User: The target is type III pantothenate kinase (coaX): MKLLIDVGNTSLKAKLWQNEQVQACDLNNLPWHAITHVIYACVGRSELLNAILAQAAFNSISCFEAKVTKTLGGLTCAYEHFNNLGIDRWLALIASFTLYPNKACIVVDAGTATTIDVLNCDGQHLGGWILPGLDLMTRSLTQNTQRVFDDENTPFTNQLGINTPNGLKNGALVATIGAINQAKPYLNDKNTQIIFAGGYGSLLQQQFKESIFDPMLVIKGLNYWYELDENSNKL

The starting antibody Fv, with heavy (HC) and light (LC) chains each numbered sequentially, is: VH: EVQLVQSGAEVKKPGSSVKVSCKASGGTFSSYAISWVRQAPGQGLEWMGVIIPIFGTANYAQKFQGRVTITADESTSTAYMELSSLRSEDTAVYYCARDYYDSSGWYFDYWGQGTLVTVSS VL: NFMLTQPHSVSESPGKTVTISCTRSSGSIASNYVQWYQQRPGSAPTTVIYEDNQRPSGVPDRFSGSIDSSSNSASLTISGLKTEDEADYYCQSYDSSNHYVVFGGGTKLTVL

Structure prediction before any mutation:
Amino acid sequence: MKLLIDVGNTSLKAKLWQNEQVQACDLNNLPWHAITHVIYACVGRSELLNAILAQAAFNSISCFEAKVTKTLGGLTCAYEHFNNLGIDRWLALIASFTLYPNKACIVVDAGTATTIDVLNCDGQHLGGWILPGLDLMTRSLTQNTQRVFDDENTPFTNQLGINTPNGLKNGALVATIGAINQAKPYLNDKNTQIIFAGGYGSLLQQQFKESIFDPMLVIKGLNYWYELDENSNKL
Amino acid sequence: EVQLVQSGAEVKKPGSSVKVSCKASGGTFSSYAISWVRQAPGQGLEWMGVIIPIFGTANYAQKFQGRVTITADESTSTAYMELSSLRSEDTAVYYCARDYYDSSGWYFDYWGQGTLVTVSS
Amino acid sequence: NFMLTQPHSVSESPGKTVTISCTRSSGSIASNYVQWYQQRPGSAPTTVIYEDNQRPSGVPDRFSGSIDSSSNSASLTISGLKTEDEADYYCQSYDSSNHYVVFGGGTKLTVL
């Protein structure tokens, strides 16, 4: 089995990969004797990641860090300076490309930021957008204006707001929905798949018919990155 | 600031066991490796083994395999080294050290004060 | 498996410069970082050089480390020697093939 690790700015997420499926794991009780590969992505320093890599080395387990490349197995990055693309966005594109072959995709990761990436059916990443995430949109107004306030019990909906918390929350959601809809004209394909990940991915998915929520999209991207990178290195 | 405080000196008879403790304070314990290093009188430094407390399994230098047991207790931020079947040549100062490890290097950034273990009949 | 070999002792006068060598028996000295530790009698070791040539905070800049690939060795250089520099000095590296820490045999520095 493989150990898949995604180190973000605020947390480390670890999962096992076995039988083509993502499985939960407990860092205090990892099955080191059964792990054959550690595949990871890191956006900063993590002492916990360093500890995992050290323990893997002590058990003679190979470790592989995912990196952005201009191309990978038929997938092409839109960025001229491809290293400027976030590794989490690249992994989400890799997973979408692998899971939905020959489909145009709009890939939305709704975390601290909301990222929207456009992938055509030929495997070409066309680019994308970075937005503040839903919570960050609301906090930016409550922290930077005197009359806008929040009620943490007020939900995000797509309705017009008739009080300040509803206006704030619903405005953030509507703006995000609008941005996602503006990605559609860049694809000339009626069979476009919209794929949502991240903490608000389920909420956003409910706003789009025939869209998919995959909370493990980036983690699956790590496994597929490894498989595609290994095949490229074999000639 | 990280500090490593070890248990006091011990006098042991041949064939017995000794367990030395190393209490860490002033930093994260669970994700930092702790090594044990000994120094016989008038001799150099000798690495014995390492543990990463969150993972709970230790790795030992070949010379000590089978006689040394290294453990950690996350709830007390304390690492332990137990050496069994003691001989007179095990008389040494025993140090714990906090490790820095990456793909290019492995070194110690903080050392305990040392624990003298004397093995005499 | 490699060994790190140091001279048993070196001596030099106050104000002068001393160099302590650390030669790796097999594989390249440049494969992994070399550290240097100072140990005064009765005390725990302390780091004077890490990652080949970096000084921890509080270590005087008269301590320097270097790598010489042609002789497959590391060196600790102490300039402007002071009597307080009298100590044992150990180099240390890491064997990535077996994941063991390797210490040199140690060098006693005497400041006359």

Advisor: All structures and effects on binding here are computed from a model's assessment of the interface, not measured.

User: What happens with HC V50W, W106Y and F108L?

Advisor: This mutant is computed to be strongly unfavorable. In the starting design, HC Val50 and Trp106 both rest against target Phe58, while HC Phe108 has no stable contact. The mutant cannot be placed reliably, so its contacts are unknown. A bulky tryptophan may crowd the space around target Phe58.

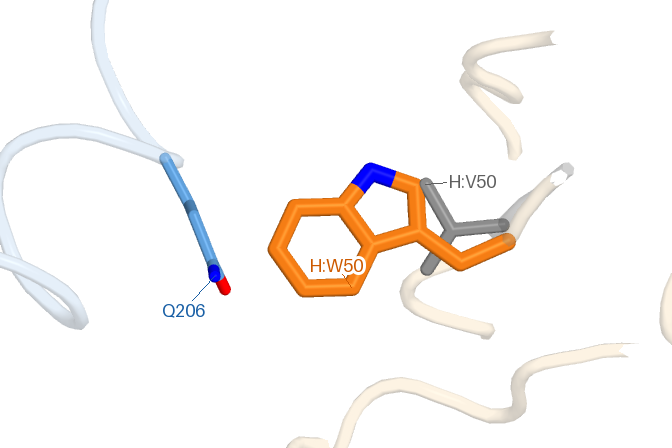
HC V50W near target Gln206, with the old binder overlaid on the new pose, the old side chain gray, the new one orange and the target blue. In every panel, a dashed line is a polar contact in that particular model; a bond that most other predictions lack is treated as absent in the text.

User: And HC V50R with W106Y and F108L?

Advisor: That is computed to be unfavorable relative to the start, and the binding geometry is again uncertain. Arginine fares less badly than tryptophan in the same background, perhaps because it is flexible, but both are much larger than the valine beside target Phe58.

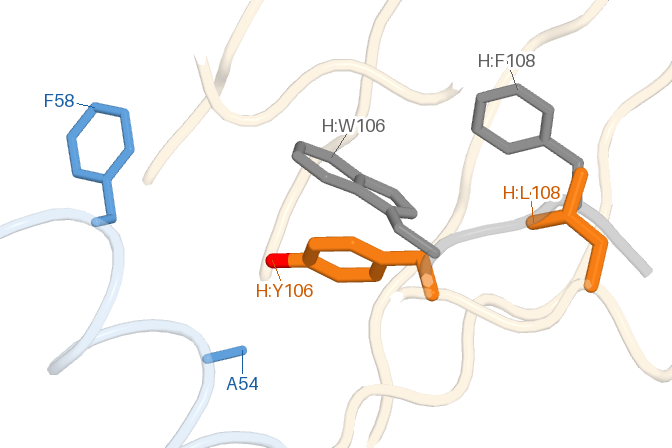
HC W106Y and F108L with target Ala54 and Phe58.

User: How about HC S103W with W106Y?

Advisor: The pair is computed to be strongly unfavorable. HC Ser103 has no consistent target contact to begin with, and no dependable pose emerges for the mutant. Added bulk in CDR-H3, a smaller ring against target Phe58, or both could be responsible.

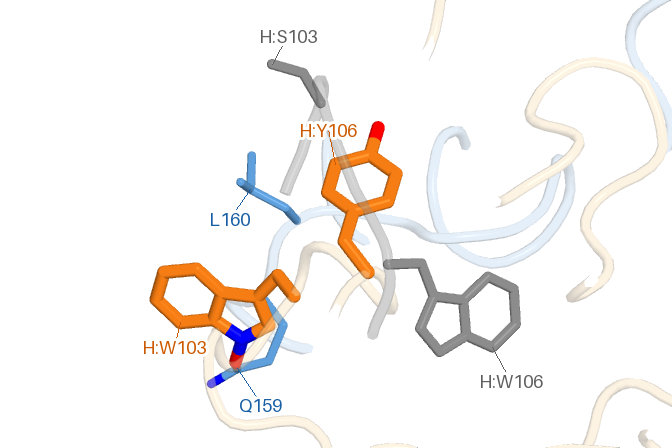
HC S103W and W106Y with target Gln159 and Leu160, the old binder overlaid on the new pose.

User: What about HC A33V, W106Y and F108L?

Advisor: These are computed to be slightly unfavorable, so the start remains the running best. Unlike alanine, HC Val33 reaches target Ala51 and Ala54, and HC Thr28 and Ser31 pick up contacts with target Glu47. However, HC Tyr106 loses the tryptophan's contact with target Phe58, and HC Leu108 stays off the interface. The new packing may partly offset that loss.

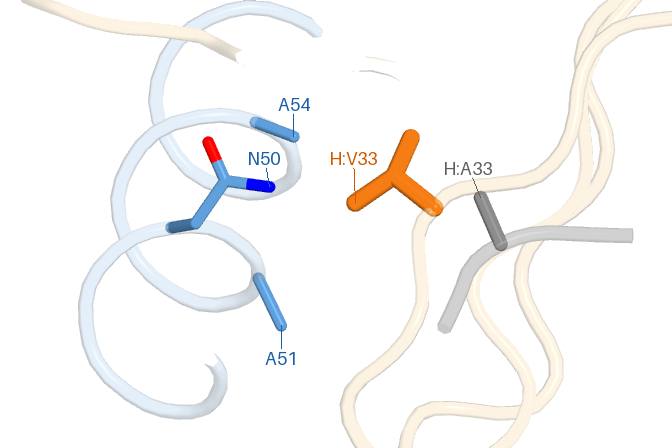
HC A33V with target Asn50, Ala51 and Ala54.

User: What do HC D99G and D102N do?

Advisor: They are computed to be favorable, and this mutant becomes the running best. Neither position holds a target contact before or after, so the effect looks indirect. HC Arg98 gains a salt bridge to target Glu47, HC Ser31 meets that same glutamate, and HC Tyr100 settles against target Asn50, while LC His99 loses its packing with target Ala57. Removing two negative charges may ease the approach to the glutamate, or glycine may let CDR-H3 rearrange. Neither mutation can be credited alone.

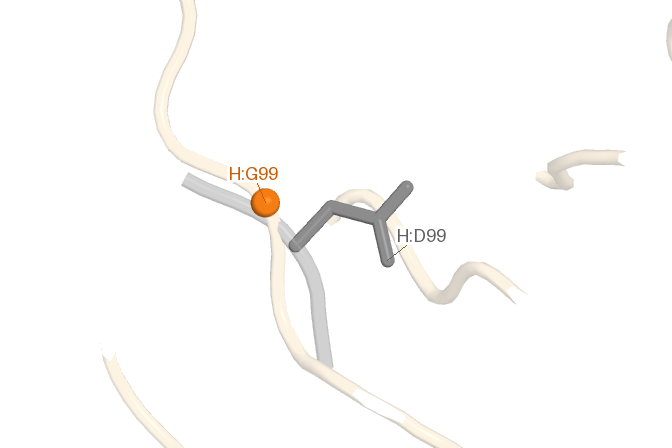
HC D99G, with no target residue near enough to draw.

User: From there, what about HC V50W and F55M with LC H99L?

Advisor: The combination is computed to be strongly unfavorable, with no trustworthy pose. In the running best, HC Val50 touches target Phe58, and HC Phe55 lies against target Trp32, Ala51, Ile52 and Gln55. LC His99 hydrogen-bonds to target Ser60 and the backbone of target Ala57. Methionine lacks the flat ring, leucine's side chain cannot hydrogen-bond, and tryptophan adds bulk, so any of the three could contribute.

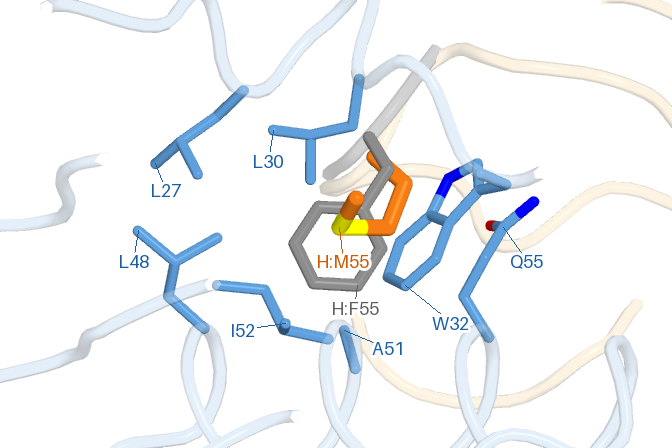
HC F55M with target residues including Trp32, Ala51, Ile52 and Gln55, the old binder overlaid on the new pose.

User: And HC A33V with N102S?

Advisor: This pair is computed to be favorable, and both mutations are carried forward. HC Val33 grazes target Asn50, Ala51 and Ala54, where alanine makes no lasting contact, although HC Trp106 loses its packing with target Ala54. HC position 102 remains out of contact. Valine's two extra methyl groups plausibly fill a shallow gap over the target helix's small alanines.

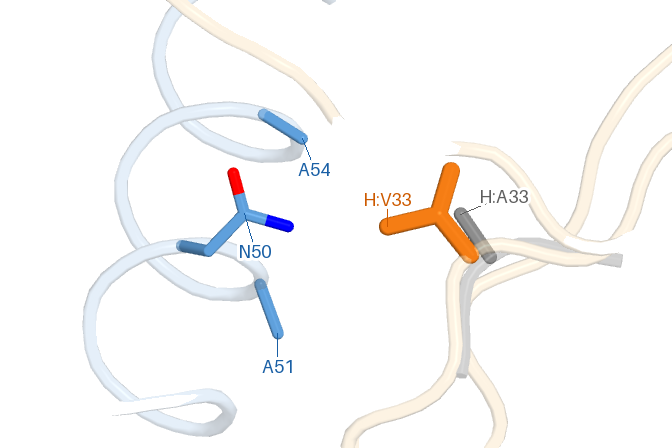
HC A33V beside target Asn50, Ala51 and Ala54.

User: How do HC S30R and S103R fare?

Advisor: They are computed to be neutral and are not kept. Neither serine engages the target, whereas HC Arg30 hydrogen-bonds to target Asn28 and HC Arg103 to the backbone of target Cys63. These bonds may only repay the cost of desolvating and ordering two long side chains.

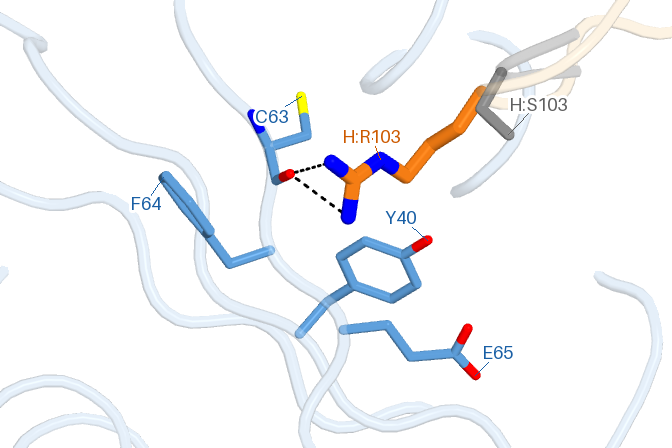
HC S103R with target Tyr40, Cys63, Phe64 and Glu65.

User: What does HC V33A do alone?

Advisor: The reversion is computed to be unfavorable, so valine stays. Its light contacts with target Asn50, Ala51 and Ala54 disappear. HC Thr28 also loses its backbone hydrogen bond to target Glu47, and HC Ile52 parts from target Phe58, though HC Trp106 regains target Ala54. This isolates a predicted benefit of valine, which may help seat the neighboring loops.

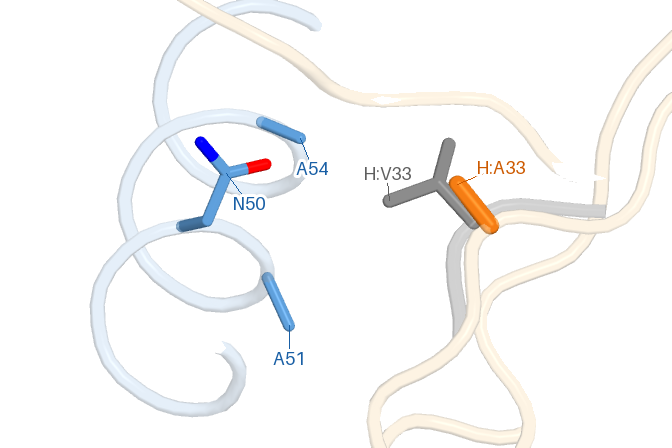
HC V33A with target Asn50, Ala51 and Ala54.

User: And HC S31T?

Advisor: It is computed to be slightly favorable and joins the running best. Serine touches only target Glu47, while threonine also reaches target Leu48 and Ala51, probably through its added methyl group. HC Val33 now meets target Phe58, and HC Asn59 hydrogen-bonds to that residue's backbone. Target Glu47 loses its hydrogen bond with HC Thr28 and its salt bridge with HC Arg98, which may limit the gain.

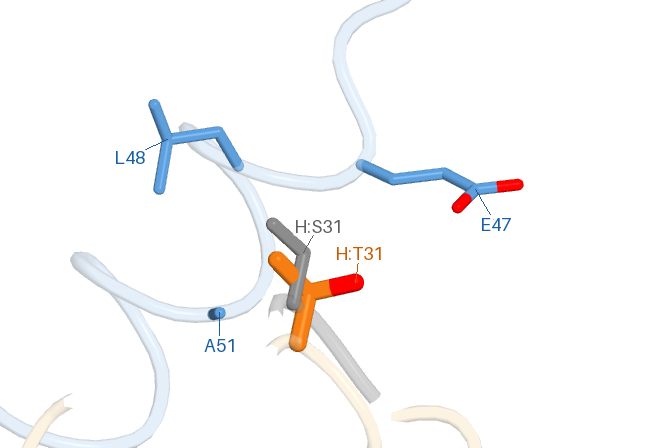
HC S31T with target Glu47, Leu48 and Ala51.

User: What about HC S102N?

Advisor: This is computed to be neutral, and serine is retained. Asparagine just brushes target Asn50, where serine has no regular contact. Either small polar residue seems acceptable, which suggests that valine supplies the earlier gain from HC A33V with N102S.

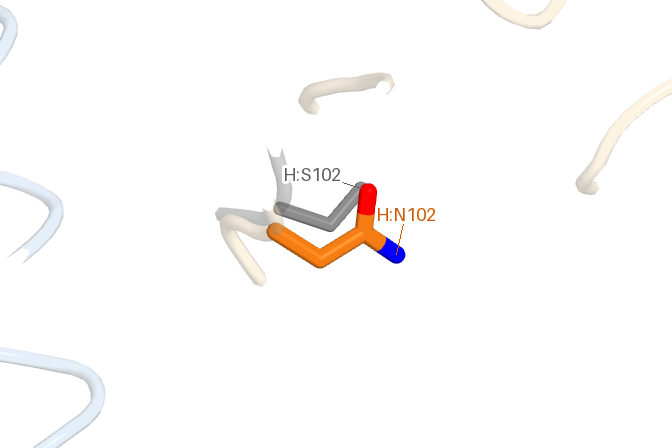
HC S102N, with no target residue close enough to show.

User: What happens with HC I54N and Y101H?

Advisor: Together they are computed to be strongly unfavorable and are dropped. In the running best, HC Ile54 leans on target Asn28, and HC Tyr101 covers target Leu53, Ala54 and Ala57. The mutant's placement is too uncertain to read contacts from. A smaller, more polar histidine may cover that nonpolar patch poorly, but losing the isoleucine could matter too.

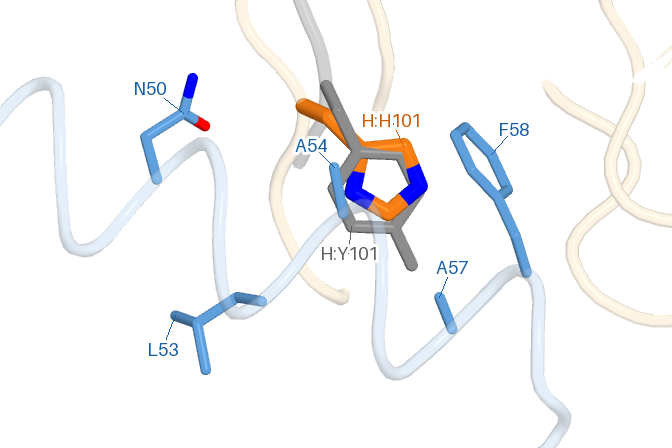
HC Y101H with target Asn50, Leu53, Ala54, Ala57 and Phe58.

User: How about HC T31S with W106F?

Advisor: The pair is computed to be neutral, leaving the running best unchanged. HC Ser31 keeps target Glu47 but gives up Leu48 and Ala51. HC Phe106 preserves the contact with target Phe58, which gains LC Tyr94 as a partner and loses HC Val33 and Ile52. Phenylalanine appears tolerated and might offset the small cost of losing threonine.

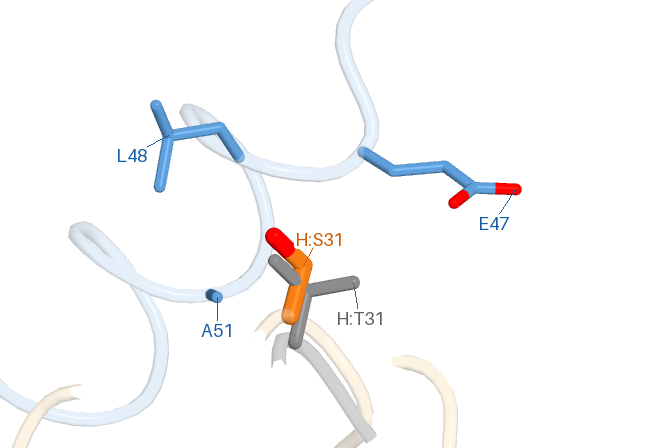
HC T31S with target Glu47, Leu48 and Ala51.

User: And HC S30R, S103R and W106F?

Advisor: This mutant is also computed to be neutral and is not adopted. HC Arg30 again adds a hydrogen bond to target Asn28, while HC Arg103, like the serine, finds no steady partner. HC Phe106 takes the tryptophan's place against target Phe58, joined by LC Tyr94. Keeping that aromatic packing may explain why little changes.

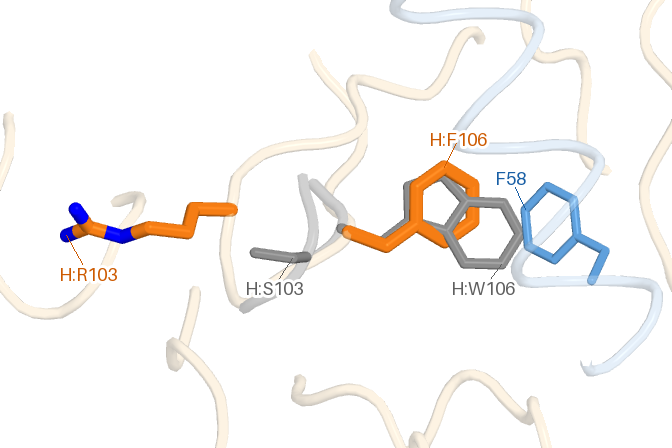
HC W106F and S103R with target Phe58.

User: Which design comes out best overall?

Advisor: The one carrying HC S31T, A33V, D99G and D102S, which is computed to be strongly favorable relative to the start, with moderate confidence in its predicted interface. Its sequence is: VH: EVQLVQSGAEVKKPGSSVKVSCKASGGTFSTYVISWVRQAPGQGLEWMGVIIPIFGTANYAQKFQGRVTITADESTSTAYMELSSLRSEDTAVYYCARGYYSSSGWYFDYWGQGTLVTVSS VL: NFMLTQPHSVSESPGKTVTISCTRSSGSIASNYVQWYQQRPGSAPTTVIYEDNQRPSGVPDRFSGSIDSSSNSASLTISGLKTEDEADYYCQSYDSSNHYVVFGGGTKLTVL

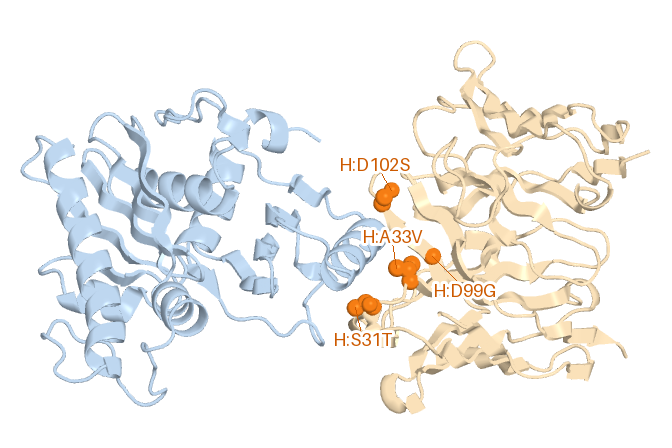
The whole final complex, with the target pale blue, the binder pale orange and side chains that differ from the start as orange spheres.

User: What does this target want from a binder?

Advisor: The predictions favor close, mostly nonpolar packing along the target's helical stretch from Glu47 to Phe58. HC Val33, Val50, Ile52, Asn59 and Trp106 surround target Phe58. Aromatic HC Phe55 covers the patch by target Trp32 and Ile52, and HC Tyr101 covers target Leu53, Ala54 and Ala57. Polar HC Asn59 and LC His99 supply hydrogen bonds at the helix's end.

They also favor small branched residues in CDR-H1, namely HC Val33 and, more weakly, Thr31, along with the joint replacement of HC Asp99 and Asp102 by glycine and a neutral polar residue. HC position 106 appears to accept tryptophan or phenylalanine, whereas every mutant with tyrosine there is computed to be unfavorable.

They argue against large residues at HC position 50, tryptophan at HC position 103, and the tested replacements of HC Ile54, Phe55, Tyr101 and LC His99. These cautions, like the one on tyrosine, all rest on combined mutations. Peripheral arginines at HC positions 30 and 103 can add hydrogen bonds but bring no predicted gain in binding.